# An antibody interface with the pyocin activator PrtN

The target is PrtN, a Pseudomonas protein that activates pyocin production, and the sequence used may cover just one domain of it.

Target sequence: MKTAFILMAQYDGLAVIPLGRVCADYFPHLSPTKMKIKIACGEIRLPLIAMERSQKSSRGVHVADLAEYIDARRAEAQKGM

The binder is an antibody Fv, with its VH and VL chains each numbered sequentially.

Starting design: VH: QVQLVQSGGGLVKPGGSLRLSCAASGFTFKNYFMSWIRQAPGKGLEWVSDIYSPNGKKEYADFVKGRLTISRDNVKNSMYLHMNSLRVEDTAVYYCARDDSTEEVWGQGTLVTVSA VL: EIVMTQSPGTLSLSPGETATLSCRASQMVDEYDLAWYQQRRGQAPRLLIYGASRRATDTPDRFRGSGSGTDFILTISRLEPEDFAVYYCQYDSDTTKTFGQGTKLEIK

Predicted starting complex, target first:
């Protein structure tokens, strides 16, 4: 089963998932603010999408990029087997 | 076990300086955001400062006005609050905290008293 | 600057009752950055709720957070003696953190 298919089912086909929902579902120890910092410093390789150019623009994650991230973490775990 | 142990508080005259220390154990210190929060006697909680990377951006409350500086040493698993030009209104219990949305850990608090 | 205003200032109830504590933001906020803390007398604060509605580790399920936008509620069902404490809401913005002024829950 492809990860992107699972995520589409979870998010009712939403293409860009609000960062707060991504954190709550997949990074529960991180608030959106802390998630932005970890992404900016390169620790979490997950592209953020701003729907507007303003600093107050809400951030989101494209479902395909989240799927790639999950698959990369899974591959890393399997390599230690 | 996860633990934050604080030290370095005390009585100081206005204009003086102190360094508060927060020693961490039981977790991978470098992976966590750390915070200082203070509470004046009989008052509510007030955020002071945050740090993630030793050399990265640090955040401070507006009342700090460059007088308080946060730092961390990931080799010693310790965080510090360098306090300068202290004022009577800085009198408070200062808490260090591991900032984690699901499981925060707080130090026991360190009293700083600024009095002539 | 975002101000978090809590009400009531003091709430007097008996064990077994249900407490409802309010937290209002001065402007729209991201609920995923909203938290609730408990502070018992003589103790450090303890995180109860994060993301407006999610219980932190070891938070009893009688604690329920809700709300979005500007209005947030902490509900404590079936009050136990240890629940009589001060409660703070807290918002984590991109540059600052702001606590509400607190609500004291005291035994009637």
């Amino acid at each position: 089963m492809k990860t992107a298919f699972i995520l589409m089912a979870q998010y009712d086909g939403l293409a860009v998932i609000p960062l707060g929902r991504v954190c709550a579902d997949y990074f529960p120890h991180l608030s959106p603010t802390k998630m932005k910092i970890k992404i900016a410093c390169g620790e979490i390789r997950l592209p953020l999408i701003a729907m507007e150019r303003s600093q107050k623009s809400s951030r989101g994650v494209h479902v395909a990029d989240l799927a790639e991230y999950i698959d990369a973490r899974r591959a890393e775990a399997q390599k230690g087997m | 076990q996860v633990q934050l142990v604080q030290s370095g508080g005390g009585l100081v005259k206005p204009g003086g300086s102190l360094r508060l220390s927060c020693a961490a154990s039981g977790f991978t210190f470098k992976n966590y955001f750390m915070s200082w929060i203070r509470q004046a006697p009989g008052k509510g909680l007030e955020w002071v400062s945050d740090i993630y990377s030793p050399n990265g951006k640090k955040e401070y409350a507006d009342f700090v006005k460059g007088r308080l500086t946060i730092s961390r040493d990931n080799v010693k698993n310790s965080m510090y609050l360098h306090m300068n030009s202290l004022r009577v209104e800085d009198t408070a219990v200062y808490y260090c905290a591991r900032d984690d949305s699901t499981e925060e850990v707080w130090g026991q608090g360190t009293l700083v008293t600024v009095s002539a | 600057e975002i101000v978090m205003t809590q009400s009531p200032g003091t709430l007097s109830l008996s064990p077994g009752e249900t407490a409802t504590l309010s937290c209002r933001a001065s402007q729209m906020v991201d609920e995923y950055d909203l938290a609730w803390y408990q502070q018992r007398r003589g103790q450090a604060p303890r995180l109860l709720i994060y993301g407006a509605s999610r219980r932190a580790t070891d938070t009893p399920d009688r604690f329920r957070g809700s709300g979005s936008g500007t209005d947030f509620i902490l509900t404590i069902s079936r009050l136990e003696p240890e629940d009589f404490a001060v409660y703070y809401c807290q918002y984590d913005s991109d540059t600052t953190k702001t606590f509400g002024q607190g609500t004291k829950l005291e035994i009637k």

The site on PrtN runs from the helical residues Gly20 to Asp25, through a loop from Phe27 to Ser31, into a helical stretch from Pro32 to Cys41 and on to Glu43. All structures and binding effects described here come from computation, not experiment. Each variant is made from the best design so far, the current lead, and compared with it. Binder residues carry a VH or VL label, and unlabelled residues belong to PrtN.

## The two flanks of the site

VH F33D replaces a CDR-H1 phenylalanine that packs against Lys34, Ile37 and Lys38 of PrtN. Predicted binding is greatly reduced, and the starting design remains the lead. The variant cannot be placed reliably on the target, so its contacts are unknown. A carboxylate might seem well suited to neighbouring lysines, but the ring probably rests on their hydrocarbon stems and on Ile37, a surface that aspartate cannot cover.

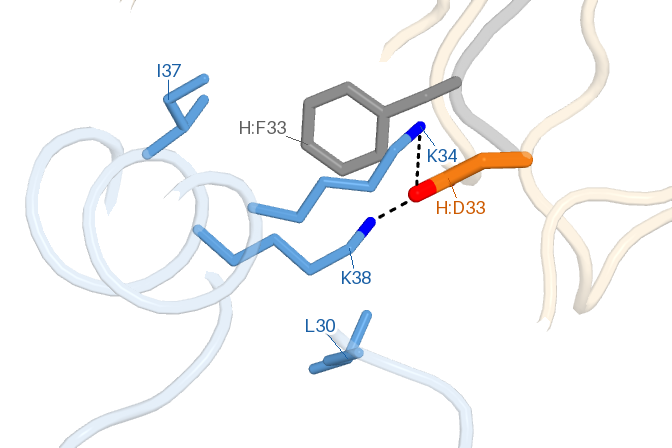
VH F33D is shown beside Leu30, Lys34, Ile37 and Lys38, with the old side chain in gray, the new one in orange and target residues in blue. In every panel, a dashed line is a polar contact in that particular model; a bond that most other predictions lack is treated as absent in the text.

On the other flank, VL R54I changes a CDR-L2 arginine that lies against Ala24 and forms a salt bridge with Asp25. Predicted binding is essentially unchanged, and the edit is not kept. The isoleucine only grazes Ala24, while VH Tyr52 gains a hydrogen bond to Lys38. The salt bridge may be worth little, as is common for ion pairs exposed to water, or the new bond may offset its loss.

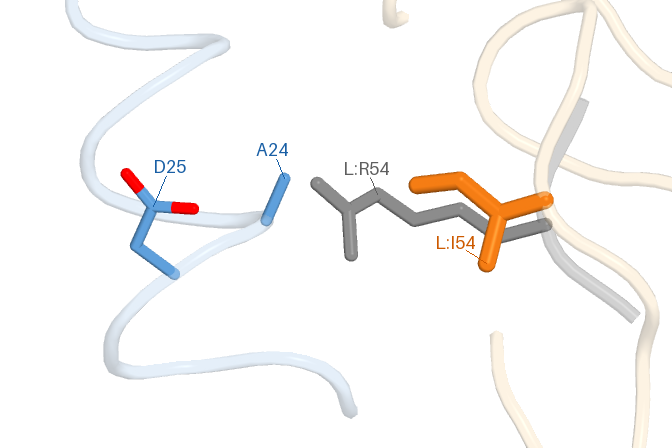
VL R54I is shown with target residues Ala24 and Asp25.

VH F33W puts a larger aromatic side chain in place of the phenyl ring that meets Lys34, Ile37 and Lys38. The variant scores far below the current lead and is discarded. No dependable model of the complex emerges. One plausible reading is that the space is too confined for an indole.

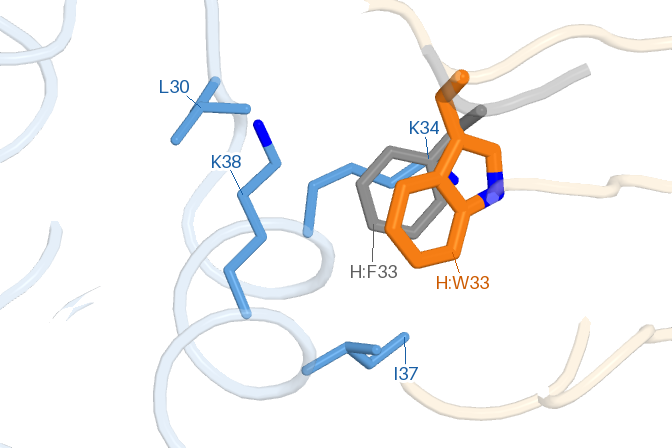
VH F33W is shown with target residues Leu30, Lys34, Ile37 and Lys38.

VH F33Y adds only a hydroxyl to that same ring between the lysines and Ile37. The result is a large predicted loss, so phenylalanine stays. Again the binding arrangement is uncertain, and there are no contacts to explain the result. The hydroxyl may crowd its neighbours or be buried without a partner.

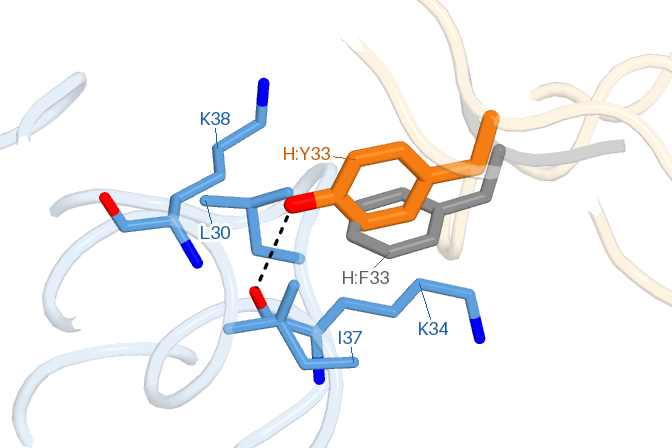
VH F33Y is shown with target residues Leu30, Lys34, Ile37 and Lys38.

## The helix from Pro32 to Lys38

VL D33E lengthens a CDR-L1 aspartate that packs on Pro32. Predicted binding is greatly improved, and this variant becomes the current lead. The glutamate keeps the Pro32 contact and hydrogen bonds to both the backbone and side chain of Thr33. Elsewhere, VH Tyr52 bonds to Lys38, and VL Lys97 no longer sits close to the like charge of Lys34. Backbone NH groups at the start of a helix lack partners within it, so the extra methylene probably lets the carboxylate reach a favorable capping position.

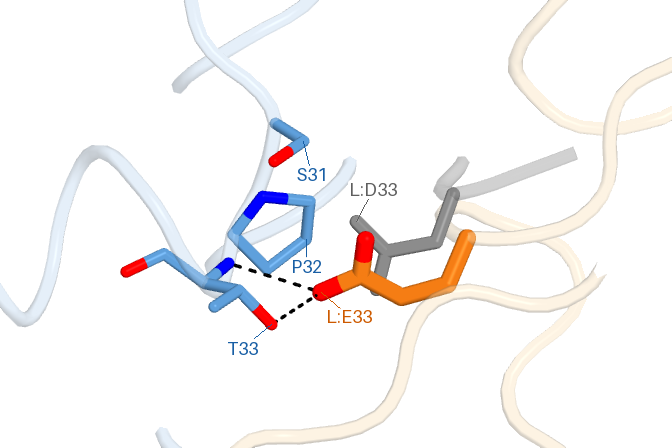
VL D33E is shown with target residues Ser31, Pro32 and Thr33.

VL D92G removes a CDR-L3 side chain that forms a salt bridge with Lys34 in the starting design, but in the current lead only brushes Ser31, Thr33 and Lys34. The variant scores about level with the lead and is set aside. Glycine makes no lasting contact. VL Ser93 loses its backbone hydrogen bond to Thr33, VL Asp94 gains a bond to that residue, and VL Arg54 pairs with Asp25. The aspartate apparently contributes little in this setting.

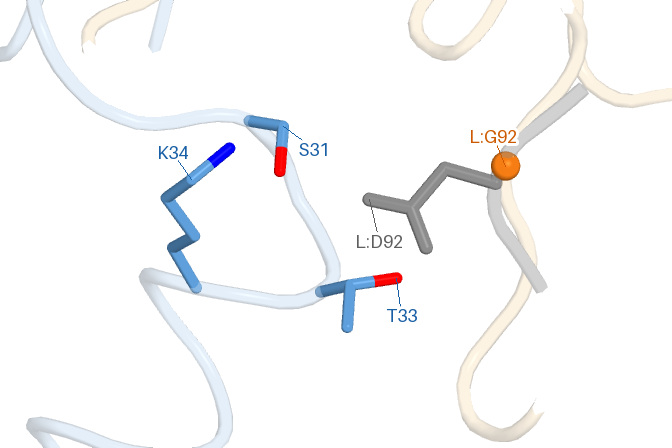
VL D92G is shown with target residues Ser31, Thr33 and Lys34.

VL D92E instead extends the aspartate that skims Ser31, Thr33 and Lys34. This variant is expected to be a stronger binder and takes over as lead, retaining VL D33E. The glutamate hydrogen bonds to Ser31, packs on Thr33 and forms a salt bridge with Lys34. The gain comes even though VH Tyr52 loses its bond to Lys38 and VL Lys97 is again near Lys34. Together with the glycine result, this suggests that an acid helps here when it is long enough to engage its partners.

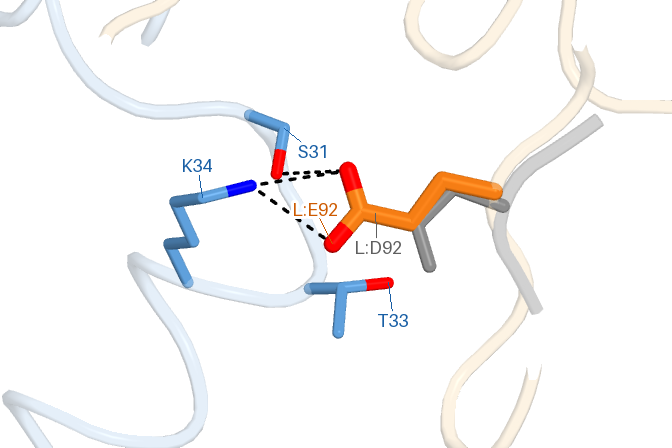
VL D92E is shown with target residues Ser31, Thr33 and Lys34.

VH F33L exchanges the ring packed on Lys34, Ile37 and Lys38 for a branched aliphatic group. It scores far below the current lead and is dropped. Leucine makes only glancing contact with Lys34, and VH Tyr52 now packs on Ile37 while losing its packing and hydrogen bond with Glu43. Hydrophobicity alone seems insufficient: the flat ring probably both fills this surface and helps position the nearby tyrosine.

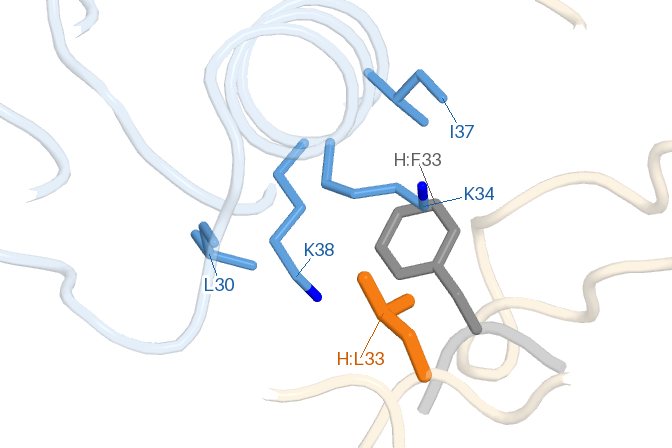
VH F33L is shown with target residues Leu30, Lys34, Ile37 and Lys38.

## The VL loops around Pro32 and Thr33

VL Y32I replaces a CDR-L1 tyrosine that lies across Gly20, Arg21 and Pro32. Predicted binding is sharply reduced, and the tyrosine is retained. Isoleucine still meets Gly20 and Pro32 but loses Arg21, and a new contact between VH Thr102 and His29 does not compensate. A broad ring is likely better able to span both helices, lying close over the glycine while reaching the arginine.

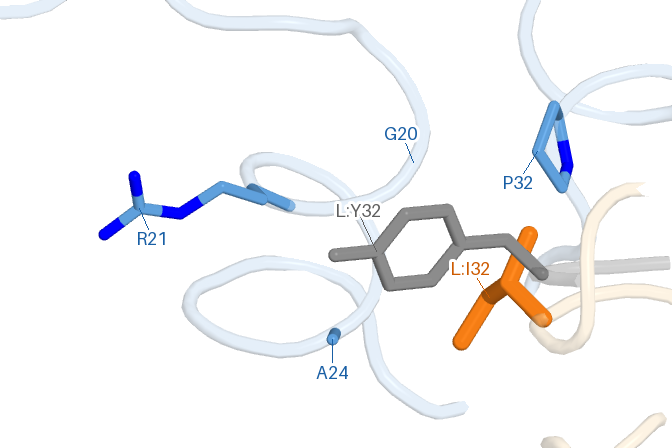
VL Y32I is shown with target residues Gly20, Arg21, Ala24 and Pro32.

VL D30A trims a CDR-L1 aspartate that has only marginal contact with Pro32. The variant is expected to be a weaker binder, and the lead stands. Alanine has no persistent contact with PrtN, but so small a change hardly explains the loss. The aspartate may support the loop's shape or complement the positive charge of the site from a distance.

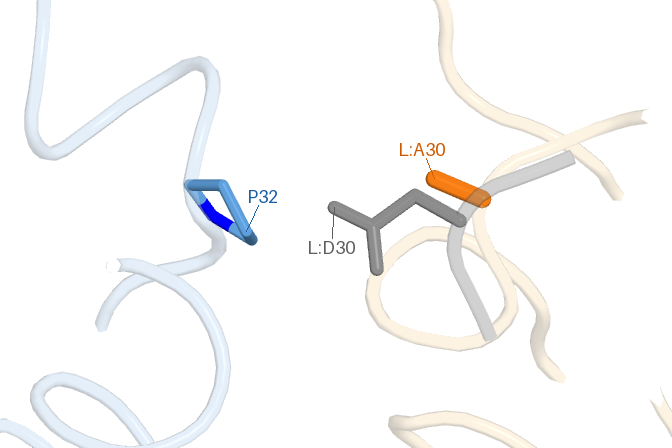
VL D30A is shown with target residue Pro32.

VL S93D adds a charge at a CDR-L3 position whose backbone hydrogen bonds to Thr33. There is no appreciable predicted gain or loss, and serine is kept. Aspartate makes the same backbone bond and nothing new, which suggests that the main chain does the work here.

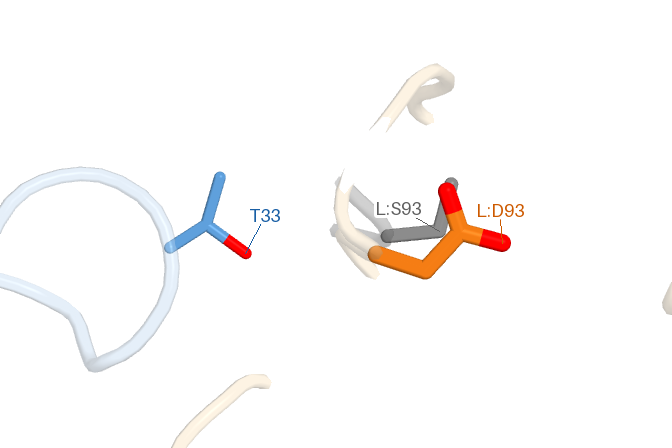
VL S93D is shown with target residue Thr33.

## The His29 loop and neighbouring lysines

VH S101R changes a CDR-H3 serine that packs on His29, pairs with it backbone to backbone, and hydrogen bonds to the backbone of Ser31. Predicted binding is improved, and the edit joins the two VL glutamates in the new lead. Arginine preserves the His29 pairing, packs along His29, Leu30 and Ser31, and bonds to the backbone of Pro28 and Leu30 in place of Ser31. Further contacts form between VH Asp50 and Lys34, VH Thr102 and His29, and VL Arg54 and the Ala24 backbone. The guanidinium group probably suits this loop because it can donate hydrogen bonds to its carbonyls.

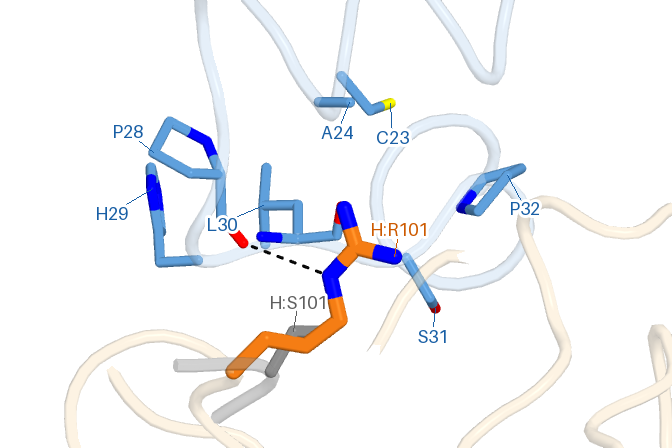
VH S101R is shown with target residues Cys23, Ala24 and Pro28 through Pro32.

VL K97E reverses the charge of a CDR-L3 lysine that sits close to the similarly positive Lys34. Predicted binding is about the same, so the edit is not carried forward. The glutamate forms a salt bridge with Lys34, but VH Asp50 loses its own. Lys34 is already well supplied with acidic partners and appears simply to trade one for another.

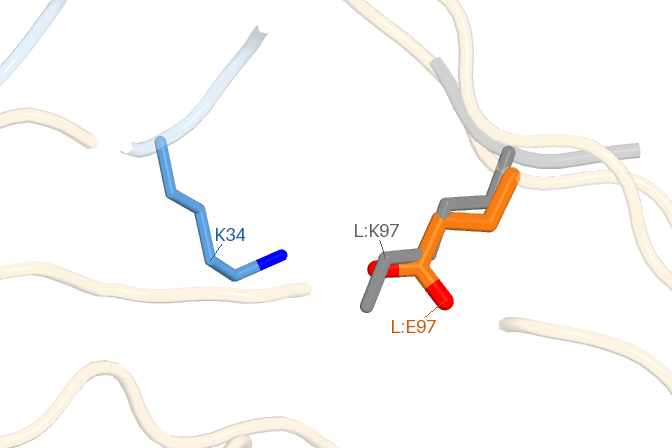
VL K97E is shown with target residue Lys34.

VH F33E places a long acidic side chain where phenylalanine contacts Lys34, Ile37 and Lys38. The variant scores below the current lead and is not adopted. Glutamate packs on Lys34 and forms a salt bridge with Lys38, but gives up Ile37. VH Tyr52 shifts from Lys38 and Glu43 to Lys34, while VH Pro54 meets Cys41 and Glu43. The ion pair seems to repay only part of the ring's packing. This loss is milder than with aspartate, although the two edits are made on different leads.

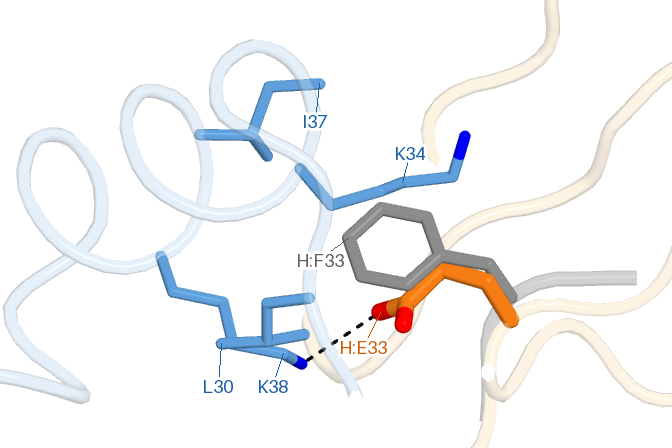
VH F33E is shown with target residues Leu30, Lys34, Ile37 and Lys38.

VH R101M substitutes a long, uncharged side chain for the arginine that packs along His29 to Ser31 and bonds to the Pro28 and Leu30 backbone. This brings a predicted loss, and arginine stays. Methionine keeps the packing and the backbone pairing with His29, but not the bonds to Pro28 and Leu30. The contacts of VH Thr102 with His29 and VL Arg54 with the Ala24 backbone also disappear. Arginine's advantage therefore probably depends on its polar tip, and not merely its length.

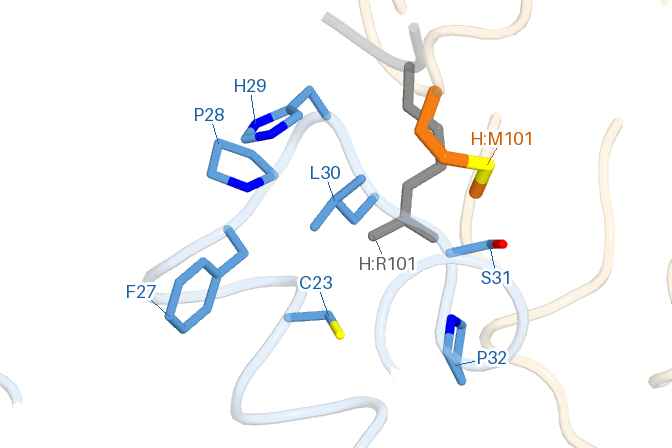
VH R101M is shown with target residues Cys23 and Phe27 through Pro32.

## What PrtN favors in a binder

The best design carries VL D33E, VL D92E and VH S101R. It is expected to be a much stronger binder than the starting design, and its interface is modelled with confidence.

Final design: VH: QVQLVQSGGGLVKPGGSLRLSCAASGFTFKNYFMSWIRQAPGKGLEWVSDIYSPNGKKEYADFVKGRLTISRDNVKNSMYLHMNSLRVEDTAVYYCARDDRTEEVWGQGTLVTVSA VL: EIVMTQSPGTLSLSPGETATLSCRASQMVDEYELAWYQQRRGQAPRLLIYGASRRATDTPDRFRGSGSGTDFILTISRLEPEDFAVYYCQYESDTTKTFGQGTKLEIK

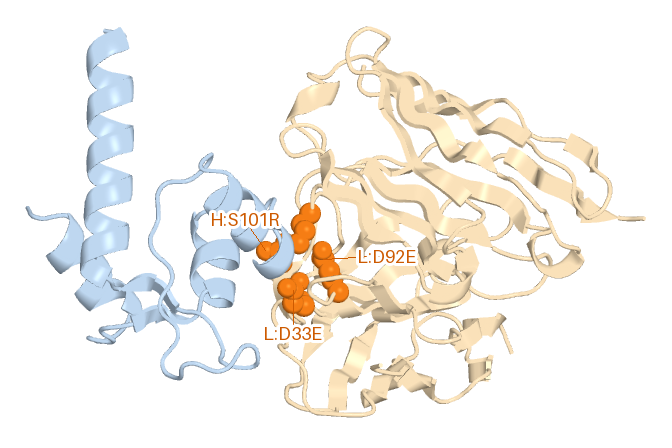
The whole final complex is shown with PrtN in pale blue, the binder in pale orange and the side chains that differ from the start as orange spheres.

The predictions favor an interface anchored by aromatic packing: phenylalanine at VH 33 against Lys34, Ile37 and Lys38, and tyrosine at VL 32 across Gly20, Arg21 and Pro32. Between these anchors, they favor polar side chains with enough reach. Glutamate at VL 33 engages Thr33, glutamate at VL 92 engages Ser31 and Lys34, and arginine at VH 101 bonds to the backbone of the His29 loop. Aspartate is preferred over alanine at VL 30, for reasons that remain unclear, while VL 54, 93 and 97 tolerate the substitutions tried.

The changes to avoid, on these predictions, are replacing VH Phe33 even with another aromatic, exchanging VL Tyr32 for a smaller aliphatic residue, and removing the hydrogen bond donors of VH Arg101. Although the site is rich in lysine, extra negative charge is not enough in itself. The acids that improve predicted binding are those that reach new partners while leaving the aromatic packing intact.